The target was the arginine repressor from Bacillota.

Target sequence: MMYTKKRRLEKILELIEKQNIQTQDELVTYLNEAGYNVTQATVSRDIKNLRLVKVALDNNVFVYARSEQTNQKNFDEKLREVFSSSVISINPAGNIIVVKTISGAAQAAASAIDKAGFREIVGSIAGDDTIMIVTKTEKHSEYVCSKLSEMRS

Starting minibinder: PTPAELQLHREVAVASVEVLLRLADNGAPFSEIEDLADEVANHLENVLDDGGVSERYAETAVATVALLDRVNDRGRMTPAQVAELRGYLAQLQ

Predicted structure:
């Protein structure tokens, strides 16, 4: 099986989630044991591409982890794709947000909103062309509405 | 990818390797060689992941990335490595 850059990057993400990887040398060792045939230069480039950071565990131990900014950015891009292709309008109504979509797109758009993980949302219902989003307060509704509108553009 | 996109990616790869060889020939600081070598390796690996290239081209791209990684691991590009890269340039066209 041919090892690609994409598969190598996925393996690195798996390794740092399952292991406490402290050094680039450890990544080189684990990747070569898995058959990727990498050097220090390869791994250094991969760390830059993945925007990995070192975070503290305990006792001054630092391990590689994903950047929070990278995770938020990738999700925002997926949400924008759904909204730019299907959402017609986003309007608050008290503590409810009404999102209108093109016919048949409401469920996909609602799934994307659910994956966004807004703490302000209590729940949502999607029909064929309409999503109703419930928040705890009107202020939360205004905040979520503004965030969805910003990500739409 | 479309045939036009593949051709553009090939042209970028060739131009980038030509600049890298010129930096080496002109005695540029190794930090400039290292930075461009990383960019070329990145580009070739993206081309390989996108697919659509011949098996022969893919083998050359893999060999080129391996060479550039060895250059960056060692902190210099030797005359033998320059000659090796020129050979790969001809095959990447």
């Amino acid at each position: 099986m041919m090892y690609t850059k994409k598969r190598r990057l996925e393996k690195i993400l798996e390794l740092i989630e399952k292991q406490n990887i402290q050094t680039q040398d450890e990544l080189v060792t684990y990747l070569n044991e898995a058959g990727y045939n990498v050097t220090q230069a390869t791994v250094s480039r991969d760390i830059k591409n993945l925007r990995l950071v070192k975070v503290a565990l305990d006792n001054n131990v630092f391990v590689y982890a994903r950047s929070e900014q990278t995770n938020q950015k990738n999700f925002d891009e997926k949400l924008r794709e759904v909204f730019s292709s299907s959402v017609i309008s986003i309007n608050p109504a008290g503590n409810i947000i009404v999102v209108k979509t093109i016919s048949g797109a409401a469920q996909a758009a609602a799934s994307a909103i659910d994956k966004a993980g807004f703490r302000e949302i209590v729940g949502s219902i999607a029909g064929d062309d309409t999503i109703m989003i419930v928040t705890k307060t009107e202020k939360h509704s205004e905040y979520v509405c503004s965030k969805l509108s910003e990500m739409r553009s | 990818p479309t045939p036009a996109e593949l051709q553009l990616h090939r042209e970028v790869a060739v131009a980038s390797v030509e600049v890298l060889l010129r930096l080496a020939d002109n005695g540029a600081p190794f930090s400039e060689i290292e930075d461009l070598a990383d960019e070329v390796a990145n580009h070739l690996e993206n081309v390989l992941d996108d697919g659509g290239v011949s098996e022969r081209y893919a083998e050359t791209a893999v060999a080129t990335v391996a060479l550039l990684d060895r250059v960056n691991d060692r902190g210099r590009m030797t005359p033998a490595q320059v000659a090796e890269l020129r050979g790969y340039l001809a095959q990447l066209q």

None of these binders was made or assayed, so every structure and binding effect below is a prediction.

The first round made N42L in binder helix 2, and computed binding went down. Neither the starting design nor this variant had a reliable placement on the target, so the cost of trading an amide for a hydrophobic group could not be traced to a contact. The starting design remained the reference, the best so far and the base for each new replacement.

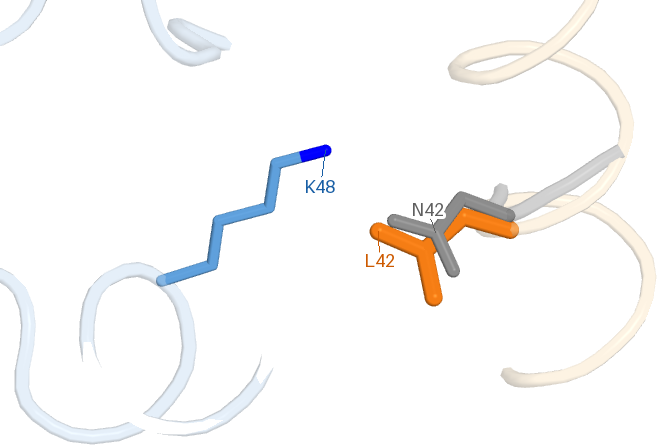
N42L near target K48, with the old binder overlaid on the new pose, the old side chain gray, the new one orange and the target blue. In every panel, a dashed line is a polar contact in that particular model; some don't hold up in repeat predictions, and the text doesn't count them.

D49M, also in helix 2, was predicted to impair binding. Methionine removed a negative charge, but the binder's position stayed uncertain and offered no structural explanation. The replacement was dropped.

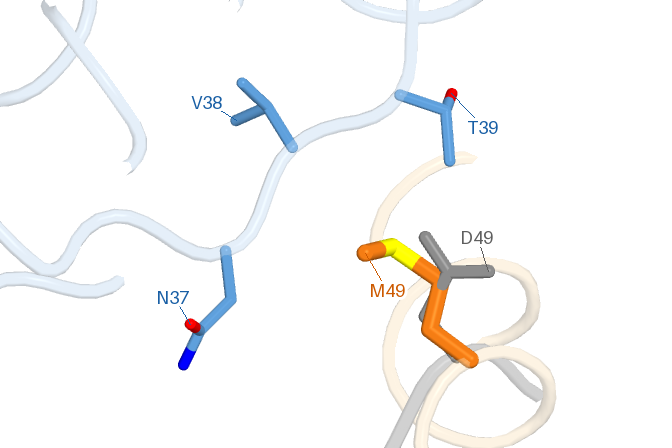
D49M with target N37, V38 and T39, the old binder overlaid on the new pose.

With D49E, the binder was less likely to bind, by the model. Glutamate kept the charge and added a methylene, so charge alone seemed not to account for the preference for aspartate. No dependable pose emerged, and D49 stayed.

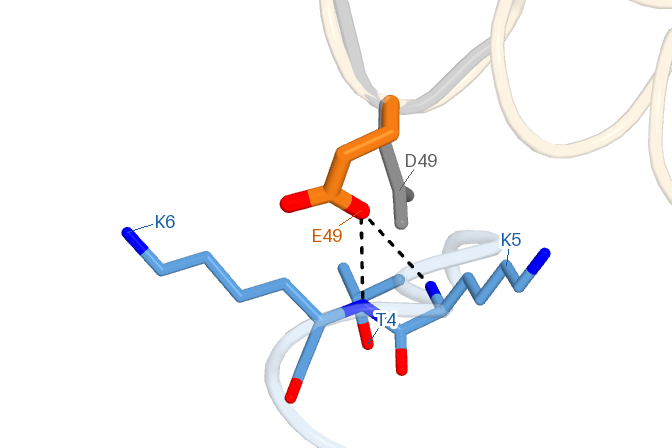
D49E with target T4, K5 and K6, the old binder superposed on the new pose.

D49L was expected to reduce affinity and was set aside. Leucine has roughly the branched shape of aspartate without its polarity, but with the docking unresolved, no particular interaction could be blamed.

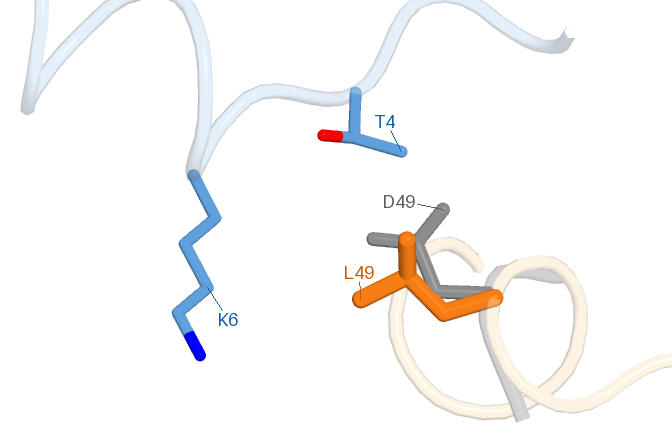
D49L with target T4 and K6, the old binder overlaid on the new pose.

In helix 3, D69E lowered computed binding. The carboxylate gained reach and flexibility, yet the binder still had no well-defined position from which to read a cause. The reference was unchanged.

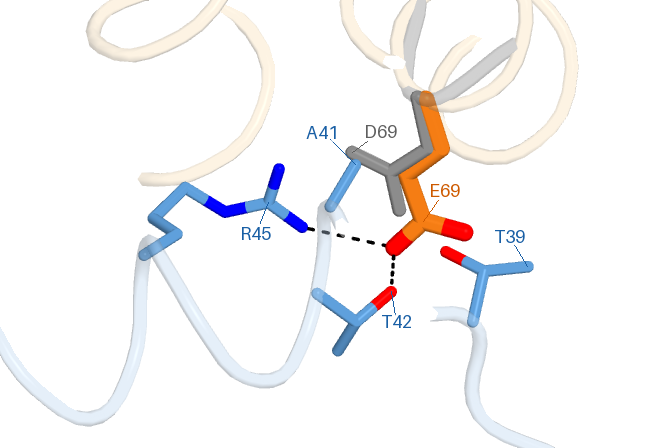
D69E with target T39, A41, T42 and R45, the old binder superposed on the new pose.

The N42Q round was predicted to impair binding. The amide was preserved on a longer side chain, and the complex remained too uncertain to show why that mattered. N42 was retained.

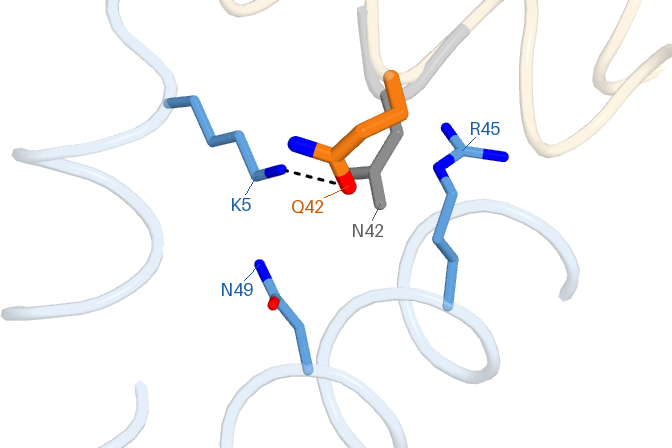
N42Q with target K5, R45 and N49.

N46D, in helix 2, was predicted to improve binding greatly. The previously unplaced binder now took up a well-defined pose, with D46 forming a salt bridge to target K5. Asparagine and aspartate are nearly the same size, so the gain probably came from the new negative charge pairing with the lysine and helping to locate the helix. This design became the reference.

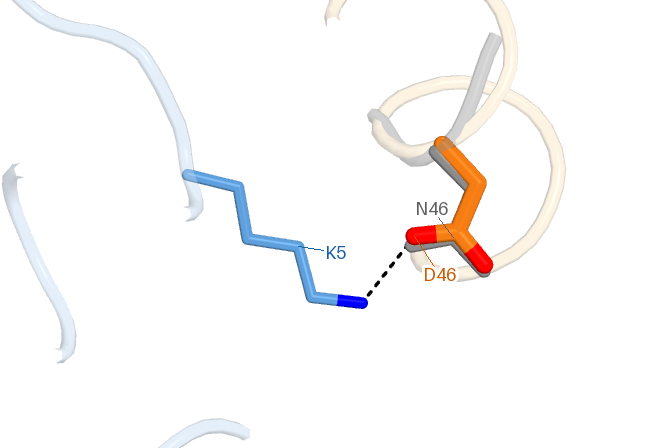
N46D with target K5.

Computed binding went up with V17A in helix 1. Neither valine nor alanine held a consistent contact with the target, but the binder shifted. Its L8 came to rest against target E142 and Y143, while its E5 moved close to target E150, a like charge. The smaller side chain may have let helix 1 settle differently, with the added packing outweighing the repulsion. V17A joined N46D in the reference.

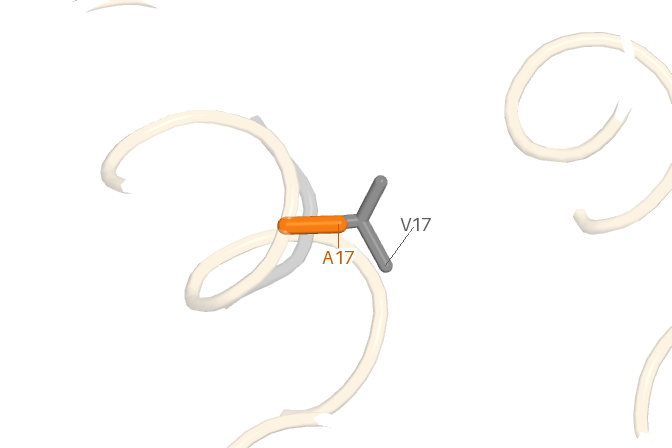
V17A with the old binder overlaid on the new pose and no target residue near enough to draw.

N42D left computed binding about the same. Binder N42 had hydrogen-bonded to target K5 and N49 and lain against R45. Aspartate kept the N49 bond and the R45 packing, and made salt bridges to target K5, R45 and R119. The cost of stripping water from a carboxylate may have cancelled the benefit of those ion pairs. The reference kept N42.

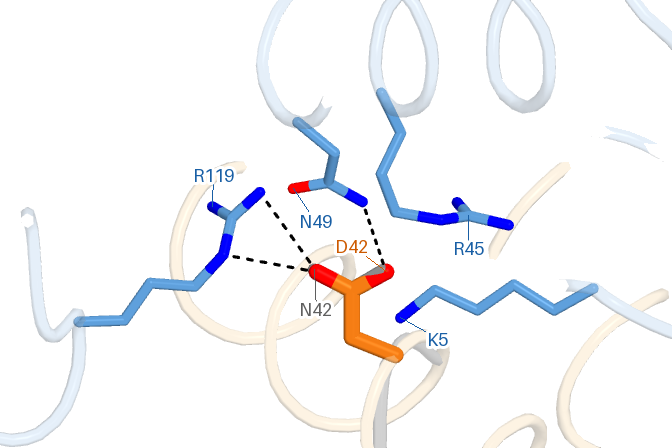
N42D with target K5, R45, N49 and R119.

E39D, in helix 2, was expected to have little effect on affinity. Binder E39 had formed a salt bridge with target K136 and a hydrogen bond with H140, while sitting near the negative E120. The shorter aspartate kept K136, lost H140, escaped E120 and both packed and paired with target R119. These gains and losses apparently balanced, and the replacement was not carried forward.

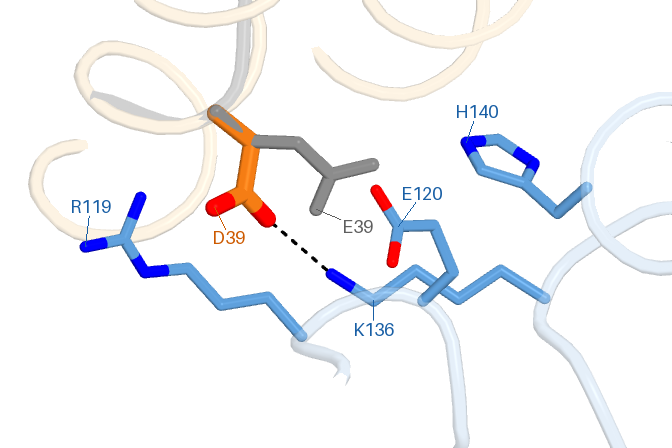
E39D with target R119, E120, K136 and H140.

The next round, V12F in helix 1, was predicted to destabilize the complex. Valine had nestled against target H140 and Y143, whereas phenylalanine found no lasting contact. The pose moved, taking binder L8 off target E142 and binder E11 away from both its packing with K139 and its like-charge neighbor E142. The ring was probably too bulky for the space, and V12 stayed.

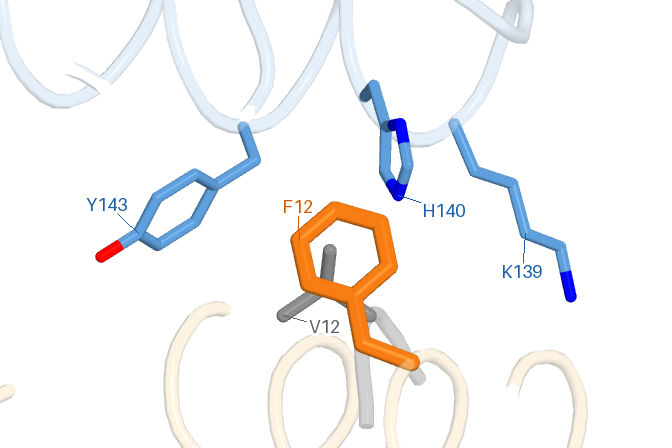
V12F with target K139, H140 and Y143.

D46K made the design far less likely to bind, by the model. The salt bridge to target K5 was gone, and the binder could no longer be placed reliably. A lysine here would probably repel K5. Together with the uncertain pose under neutral asparagine, this suggested that the acid was an anchor for the interface. D46 was kept.

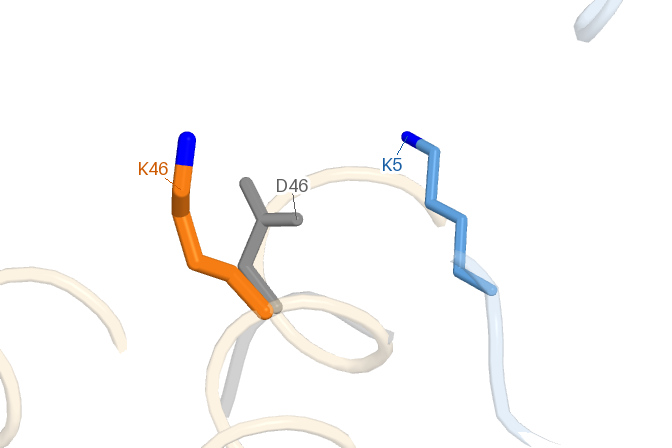
D46K with target K5.

L36E, in helix 2, was expected to enhance affinity. Leucine had only grazed target K136, while glutamate formed a salt bridge with it. Binder E39 in turn lost its own bridge to K136 and its hydrogen bond to target H140. Position 36 may have been the better place from which to reach the lysine, and an acid probably suited this polar spot more than a poorly buried leucine. The reference now carried V17A, L36E and N46D.

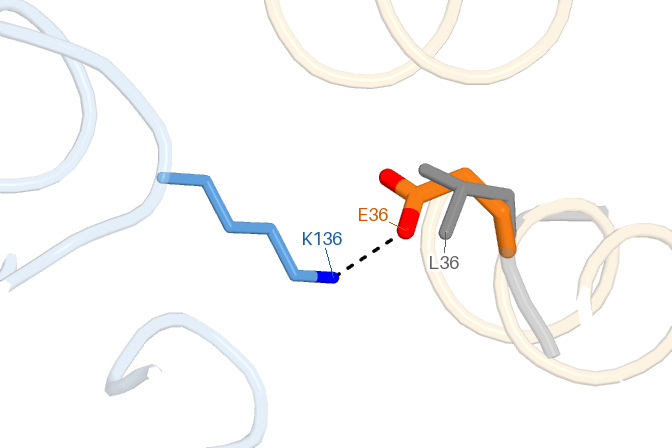
L36E with target K136.

Computed binding fell with A15D in helix 1. Alanine had sat against target K139. Aspartate kept that contact and added packing and a hydrogen bond with target T137, but binder V12 lost its contact with target H140, and binder E11 drew away from the negative target E142. Partial burial of a charge and the loosened V12 packing may have cost more than was gained. The replacement was discarded.

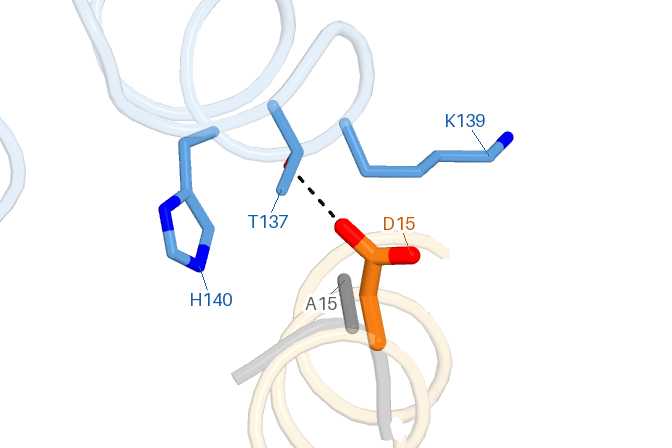
A15D with target T137, K139 and H140.

With E39A, the design was about as likely to bind as the reference, by the model. Binder E39 now leaned on target R119 close to the like-charged E120, and alanine only brushed R119. Lost packing may have been offset by relief from repulsion, with target K136 already served by binder E36. The reference did not change.

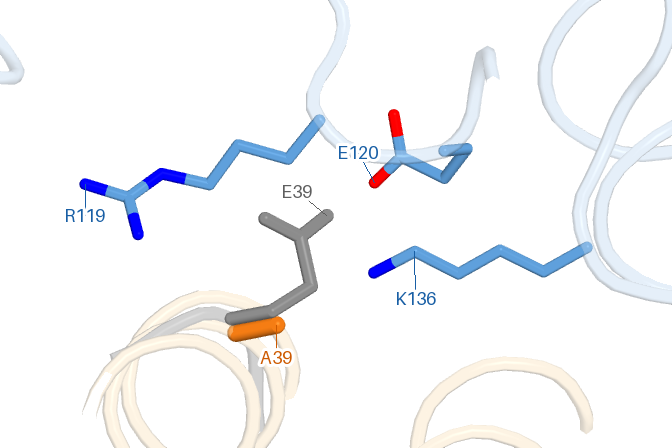
E39A with target R119, E120 and K136.

L8F, in helix 1, was predicted to impair binding. Phenylalanine touched the same target residues as leucine: K139, E142 and Y143. However, binder H9 lost its packing against Y143, and binder E5 and E11 moved away from the target acids E150 and E142. Since favorable and unfavorable contacts receded together, the larger ring may have propped the helix away from the surface. L8 was retained.

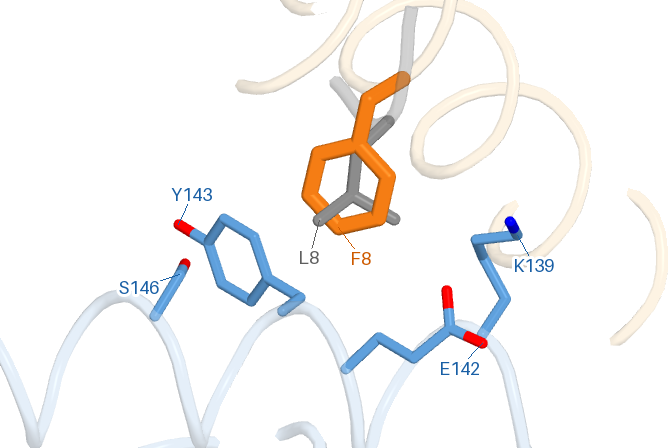
L8F with target K139, E142, Y143 and S146.

D73M, in helix 3, was predicted neither to stabilize nor to destabilize the complex appreciably. Aspartate had hydrogen-bonded to target T39 and the backbone of A41, and methionine lay against those same residues instead. Nonpolar contact seemed a roughly even trade for the hydrogen bonds, and D73 stayed in the reference.

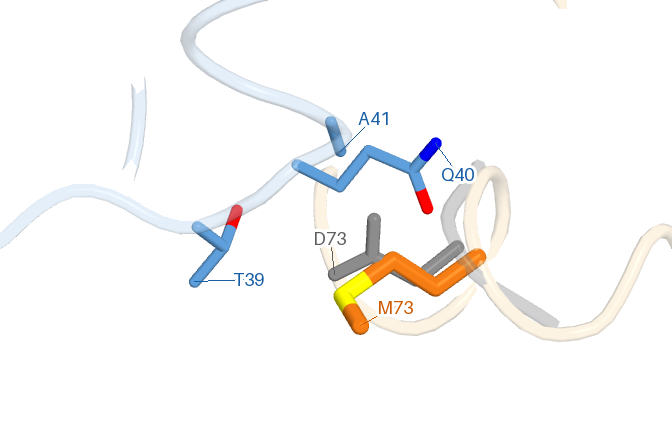
D73M with target T39, Q40 and A41.

V12I was expected to reduce affinity. Isoleucine kept valine's contacts with target H140 and Y143 and also reached K139, but binder L8 came off Y143. Even one extra carbon apparently crowded the neighboring packing, consistent with the earlier phenylalanine result at position 12. The replacement was dropped.

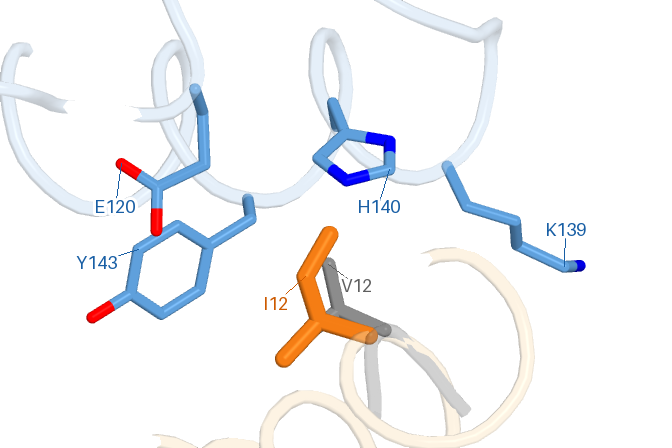
V12I with target E120, K139, H140 and Y143.

The best design overall carried V17A, L36E and N46D. It had a confidently predicted interface and was far more likely to bind than the starting design, by the model.

Final sequence: PTPAELQLHREVAVASAEVLLRLADNGAPFSEIEDEADEVANHLEDVLDDGGVSERYAETAVATVALLDRVNDRGRMTPAQVAELRGYLAQLQ

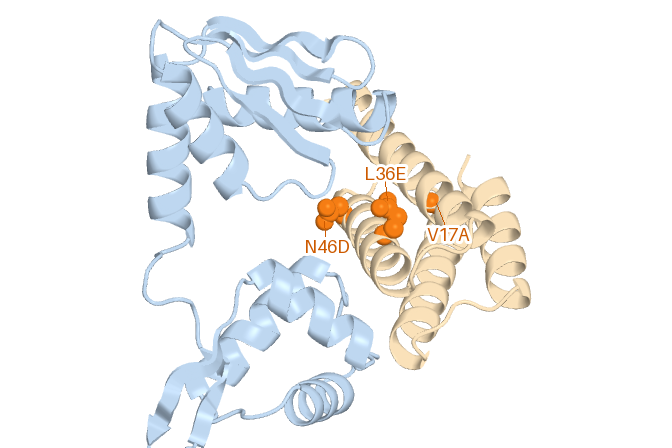
The whole final complex, with the target pale blue, the binder pale orange and the side chains from V17A, L36E and N46D as orange spheres.

Against this target, the predictions favored an acidic helix 2 facing the target's lysines and arginines. Binder D46, paired with target K5, mattered most among the positions varied, and binder E36 added a useful bridge to target K136. In the final model, binder D35 also paired with target R119, D38 with R45 and K48, and E45 with R8 and R45, although these binder acids were never varied.

Polar contacts surrounded those charges. Binder N42 hydrogen-bonded to target K5 and N49, binder D49 to the backbone of target K5 and K6, and binder D69 engaged target T42 and R45. The predictions favored short polar side chains at all three positions, with the caveat that longer or hydrophobic ones were tried only before a clear pose existed. Positions 39 and 73 were more tolerant.

On helix 1, the predictions favored modestly sized nonpolar side chains: binder L8, V12 and A15 against the target patch of K139, H140, E142 and Y143, and alanine at position 17, which seemed to act indirectly. They argued against extra bulk at 8 or 12, aspartate at 15 and, above all, lysine at 46. Added salt bridges or contacts did not always raise computed binding, particularly when they came at the expense of a neighbor's packing.